Q: The target is a Rap1a immunity protein domain-containing protein from Cupriavidus: MKKALAAAAILFTLHTPAAHAVAIFGNIDCGKWVRTPNNTQKTWLLGYLSGLAQGLSKPGFDPLNKLNSAEQAYLWMDNYCATHPLKSEADGAEELWFELIKAK

The starting nanobody, numbered sequentially along its chain, is: EVQLVESGGGLVQAGGSLGLSCSASGLIFRLLLMGWYRQAPGKQREFVARIRLSGGTDYADTVKGRFTISRDNAKNTVYLQMNSLKPEDTAVYYCSSRDAEGDEYWGQGTLVTVSS

Structure prediction before any mutation:
Amino acid sequence: MKKALAAAAILFTLHTPAAHAVAIFGNIDCGKWVRTPNNTQKTWLLGYLSGLAQGLSKPGFDPLNKLNSAEQAYLWMDNYCATHPLKSEADGAEELWFELIKAK
Amino acid sequence: EVQLVESGGGLVQAGGSLGLSCSASGLIFRLLLMGWYRQAPGKQREFVARIRLSGGTDYADTVKGRFTISRDNAKNTVYLQMNSLKPEDTAVYYCSSRDAEGDEYWGQGTLVTVSS
């Protein structure tokens, strides 16, 4: 029974903000991206990027327009995940967003 | 405009723990990356921890396993839980954020002093 925890332990457990990720359905780790590629994962990536754009774009600012094709996003994620196996698709998508901001 | 306000700094004995928080206000829904940096007297500001909108985190090697960053998007707040503190952790801790357009925002800092 966890209720027997000392007050300090309970305080730490109840008071310490657990690492809470925003609920992100369908997010997979980079290992799965590299080892088990499929259209579902590719579609998820495009949907996630589109969701970022929907929430963050404004007149004159639409970073996804700097992609010439969806294949560029897939290739970028391939490269990202090859060197970041412990990261996730959502992590990579956010890094791609910042990369697109820097592009002309 | 985004404003970041740190709190939770103070004096703590070596081996102890301290929690920092940083409240964000303004156009906060555009903040993608939030994090913590620190600057000891006479030293350059150094990266401590960051957390992405996805919840993904990065830590400086010097704090891995001892510090935990988290964010509560409903409260517009990022936290840094610091455990097993060492005198070397003494610094002013700055909250930082980067928005969707790449602009950076910084808080005023909160002093953490770890006595031996």

A: Every structure and binding effect discussed here is computed, not measured.

Q: Round one makes S54→K + E101→Y, in the binder's CDR2 and CDR3. Is predicted binding enhanced?

A: No, diminished. Neither the start nor the variant settles into a reliable pose, so contacts cannot explain the drop, and neither substitution can be singled out. The start remains the current lead.

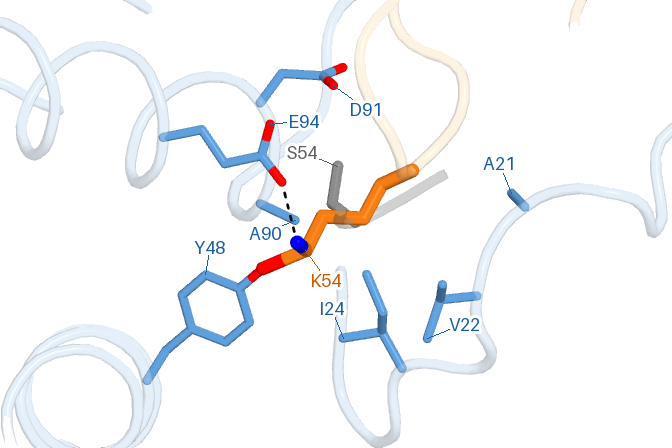
S54→K near target A90, D91 and E94, with the old side chain gray, the new one orange and target residues blue. These views use one predicted model apiece and draw its polar contacts as dashes; the text counts only contacts that most of the models share.

Q: Is the effect of S54→R on predicted affinity positive, negative or null?

A: Negative. A long, positively charged side chain replaces a small polar one, but with placement still uncertain, the cause is unclear. The start stays.

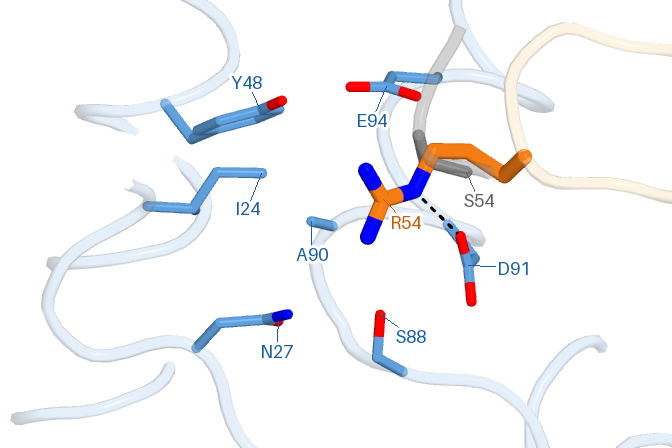
S54→R with target Y48, D91 and E94.

Q: Any binding benefit from L53→Y, next door in CDR2?

A: None; it's a predicted liability and is dropped. Tyrosine adds a ring and a hydroxyl, but neither residue has dependable contacts to compare.

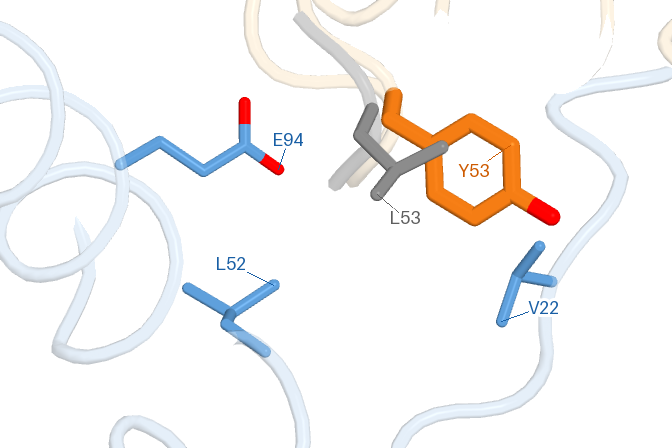
L53→Y with target V22, L52 and E94.

Q: With T57→S + G102→L, in CDR2 and CDR3, is binding stronger or weaker?

A: Weaker, by prediction. One substitution removes a methyl group and the other adds bulk at a flexible glycine. The pose remains unresolved, and neither is kept.

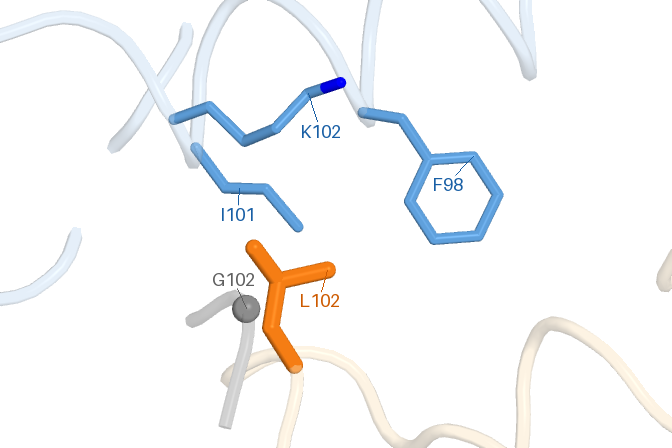
G102→L with target F98, I101 and K102.

Q: Does L32→V in CDR1 undermine the current lead?

A: Yes, modelled binding falls, so leucine stays. Valine is also hydrophobic but shorter, and there is no trustworthy interface to show why that matters.

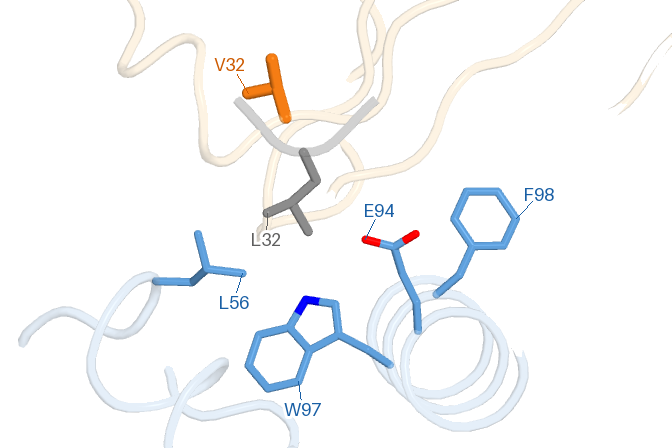
L32→V with target L56, W97 and F98.

Q: Is binding enhanced by D99→P in CDR3?

A: No, it is predicted to diminish. Proline removes a charge and constrains the backbone, though the uncertain docking leaves the reason open. The start still leads.

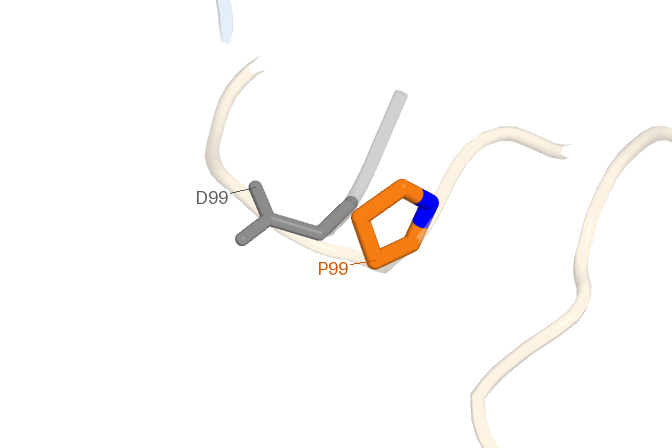
D99→P, with no target residue close enough to draw.

Q: What effect does A100→L, also in CDR3, have on affinity?

A: A positive one in the predictions, and it becomes the current lead. A credible pose now appears, with binder L100 resting against target G55 and L56 and its backbone hydrogen-bonding to target W97. Leucine probably reaches a hydrophobic patch that alanine is too short to cover.

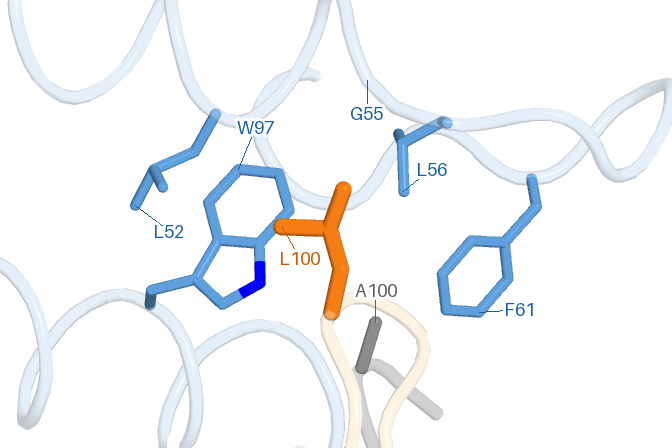
A100→L with target G55, L56 and W97.

Q: Does D58→G in CDR2 bring any benefit?

A: None. It's a severe predicted liability and is discarded. Binder D58 forms a salt bridge with target K87, though it also lies near the similarly charged target E95. With glycine, the pose is no longer reliable, suggesting that the bridge, or aspartate's firmer backbone, outweighs that repulsion.

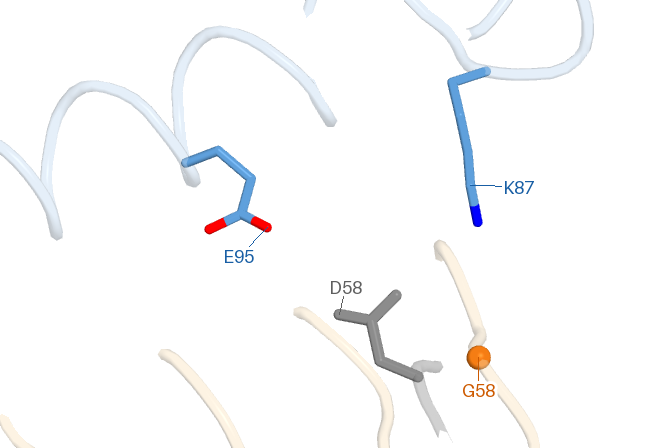
D58→G with target K87 and E95.

Q: Stronger or weaker with R52→L + S54→A, both in CDR2?

A: Much stronger in the model, and this pair joins A100→L in the current lead. Binder R52 lies against target D91, E94 and E95, with a salt bridge to E95, but sits close to positive target K87. Leucine keeps the packing while shedding both the bridge and the repulsion.

At binder position 54, alanine still touches target A90, and serine's hydrogen bond to target D91 gives way to a backbone bond to target E94. Elsewhere, binder L32 gains contact with target W97, binder G56 bonds through its backbone to target D91, and binder L100 leaves target L56. CDR2 may simply sit more snugly, but the credit cannot be divided between the substitutions.

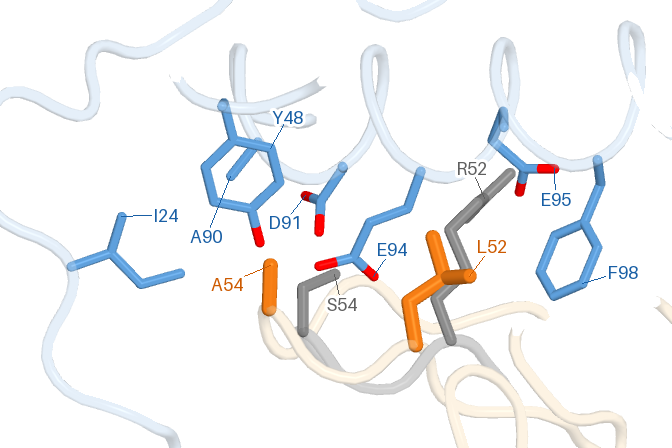
R52→L + S54→A with target A90, D91, E94 and E95.

Q: Does L52→Y undermine what the current lead does well?

A: Yes, predicted binding drops, and leucine is retained. Tyrosine keeps target E94 and E95 but trades D91 for F98, and the pose shifts. Binder L53 also reaches target F98, while binder L32 loses target W97 and F98, and binder R50 loses its salt bridge to target E95. The larger ring seems to push the binder out of register.

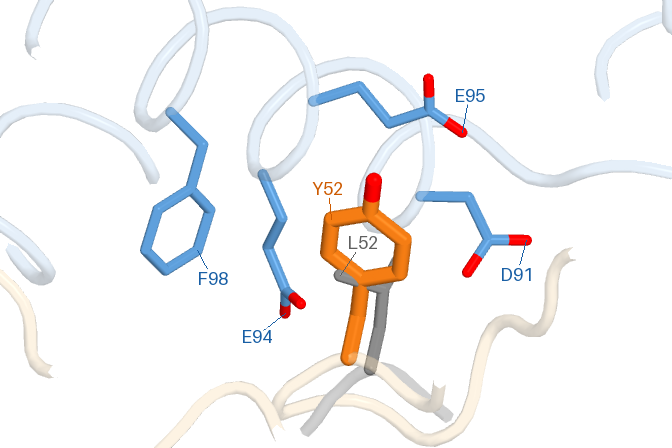
L52→Y with target D91, E94, E95 and F98.

Q: Back in CDR3, is binding enhanced by L100→V?

A: No, sharply diminished in the prediction, so L100 stays. Leucine now packs against target L52, G55 and W97. Valine keeps the backbone bond to W97 but packs only on target L56. Binder E101 gains a salt bridge to target K58, yet loses its contact with target L56 and its hydrogen bonds to target S57. As with alanine, insufficient reach is the likely problem.

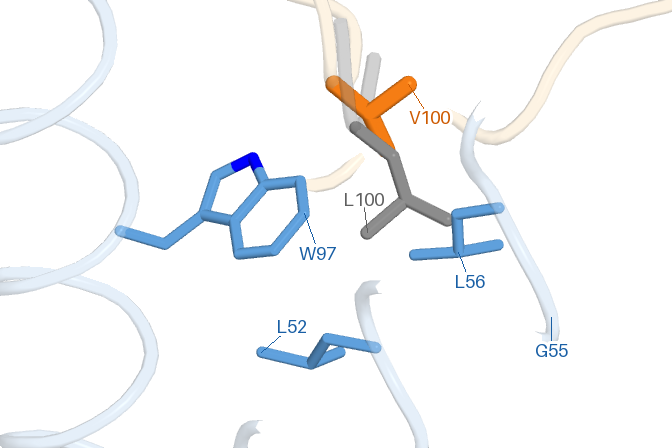
L100→V with target L52, G55, L56 and W97.

Q: Is A54→R in CDR2 positive, negative or null for affinity?

A: Strongly negative, as computed, and it is not kept. Alanine nestles against target A90 with its backbone bonded to target E94, while the arginine variant has no convincing placement. Despite the acids nearby, the site probably lacks room, which would also fit the earlier results with arginine and lysine.

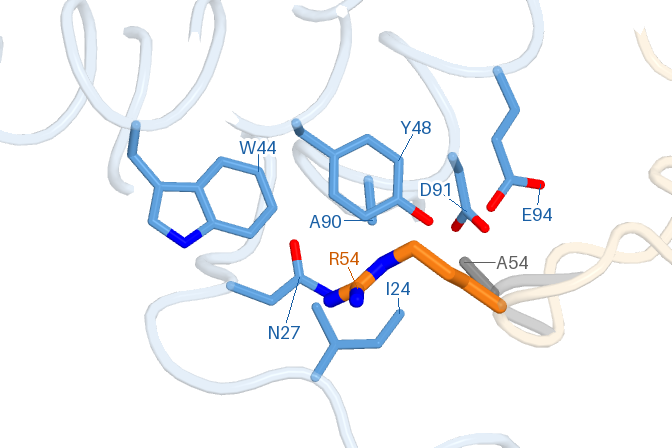
A54→R laid onto the earlier design's pose, with target Y48, A90, D91 and E94.

Q: Any benefit from R50→H + E101→L, in CDR2 and CDR3?

A: None; a large loss is predicted, and the current lead holds. Binder R50 supplies the salt bridge to target E95. Binder E101 packs against target L56, K58 and F61, and hydrogen-bonds to target S57 and the backbone of S57 and K58. Histidine is shorter than arginine and mostly neutral, and leucine's side chain cannot hydrogen-bond. Either could account for the pose becoming uncertain.

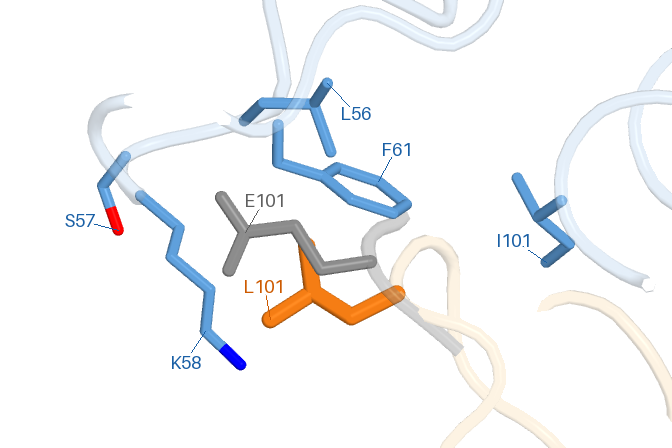
E101→L with target L56, S57, K58 and F61.

Q: Does A54→P make binding stronger or weaker?

A: Far weaker, in the model, so alanine remains. Its contacts with target A90 and E94 give way to an unresolved pose. Proline is compact, but it has no backbone NH to donate and restricts the loop's shape, which plausibly disrupts the bond to E94.

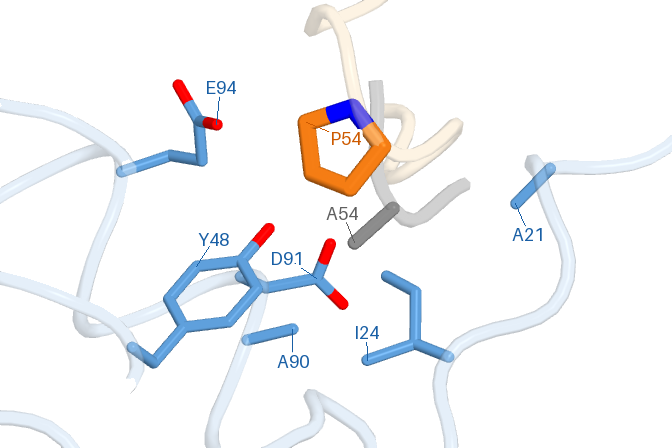
A54→P with target A90, D91 and E94.

Q: Does R98→E in CDR3 undermine the current lead?

A: No, it keeps pace in predicted binding, though it is not adopted. Both residues lean on target F98. Since reversing the charge changes so little, the contact probably relies on the side chain's carbon stem.

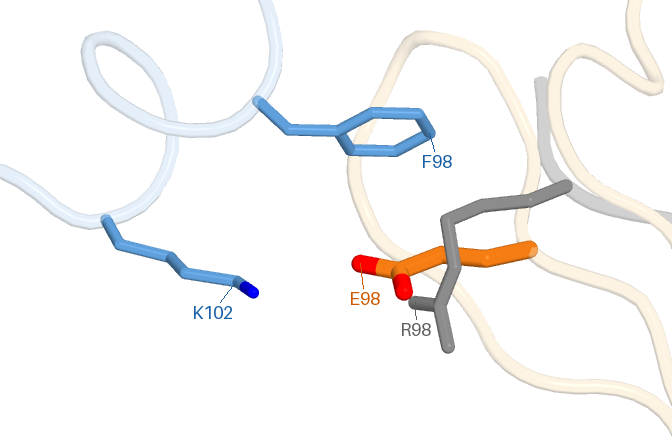
R98→E with target F98 and K102.

Q: Is binding enhanced by F29→S in CDR1?

A: Yes, it is predicted to be, and this becomes the current lead. Neither residue touches the target consistently, so contacts don't explain the gain. An indirect effect on the loop's shape is possible.

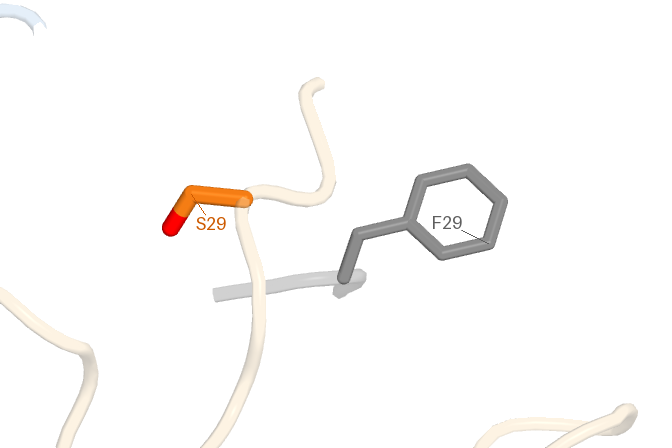
F29→S, with no target residue close enough to draw.

Q: What is the effect of G56→N + E101→W, in CDR2 and CDR3?

A: Strongly negative for predicted affinity, and neither is kept. Binder G56 hydrogen-bonds through its backbone to target D91, and binder E101 holds the target loop around S57 and K58. The variant cannot be placed with confidence. Asparagine may crowd the CDR2 turn, or tryptophan may fail to replace glutamate's hydrogen bonds; the round cannot separate them.

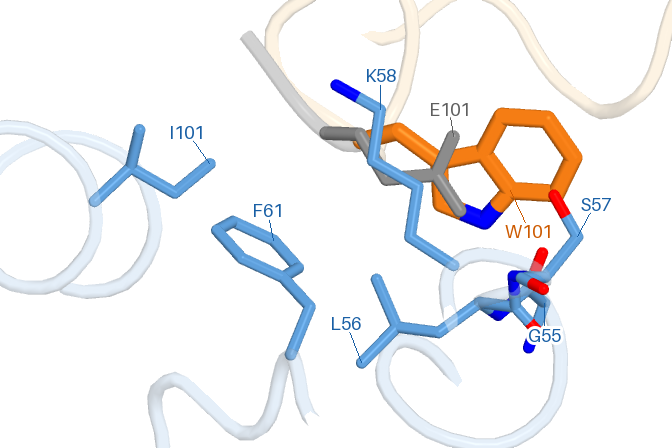
E101→W laid onto the earlier design's pose, with target L56, S57, K58 and F61.

Q: Which design is best overall?

A: The one carrying F29→S + R52→L + S54→A + A100→L. It is predicted to bind far better than the start, with moderate confidence in its interface. Its sequence is: EVQLVESGGGLVQAGGSLGLSCSASGLISRLLLMGWYRQAPGKQREFVARILLAGGTDYADTVKGRFTISRDNAKNTVYLQMNSLKPEDTAVYYCSSRDLEGDEYWGQGTLVTVSS

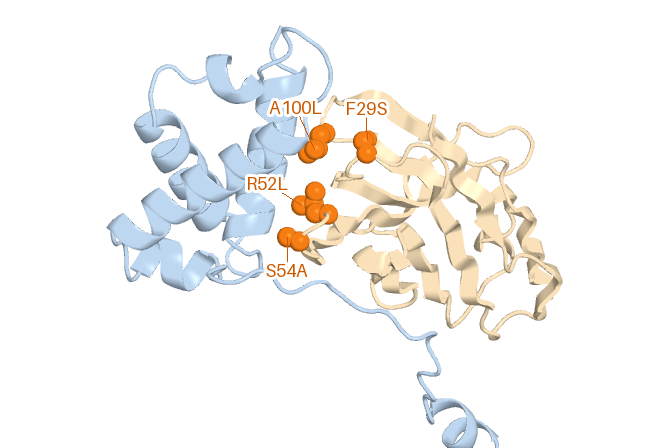
The final complex, with the target pale blue, the binder pale orange and side chains that differ from the start as orange spheres.

Q: What does this target want from a binder?

A: The predictions favor well-sized hydrophobic side chains supported by specific polar contacts. In CDR3, they favor leucine at 100, against target L52 and G55, with a backbone bond to target W97. Glutamate at 101 hydrogen-bonds to the target's S57–K58 loop, and binder D103 pairs with target K58.

In CDR2, they favor leucine at 52 and alanine at 54, adopted together, along the target helix from A90 to E95. The backbones of binder L53, A54 and G56 bond to target E94 or D91, while binder R50 and D58 form salt bridges with target E95 and K87, respectively. Binder L32, L33 and R98 cover target F98, with L32 also reaching W97. Position 98 tolerates either charge, and serine is preferred at 29 for reasons the contacts don't show.

The predictions argue against shorter side chains at binder positions 32 and 100, tyrosine at 52, arginine or proline at 54, and glycine at 58. Replacing binder R50, G56 or E101 also looks risky, though those positions change only alongside another substitution.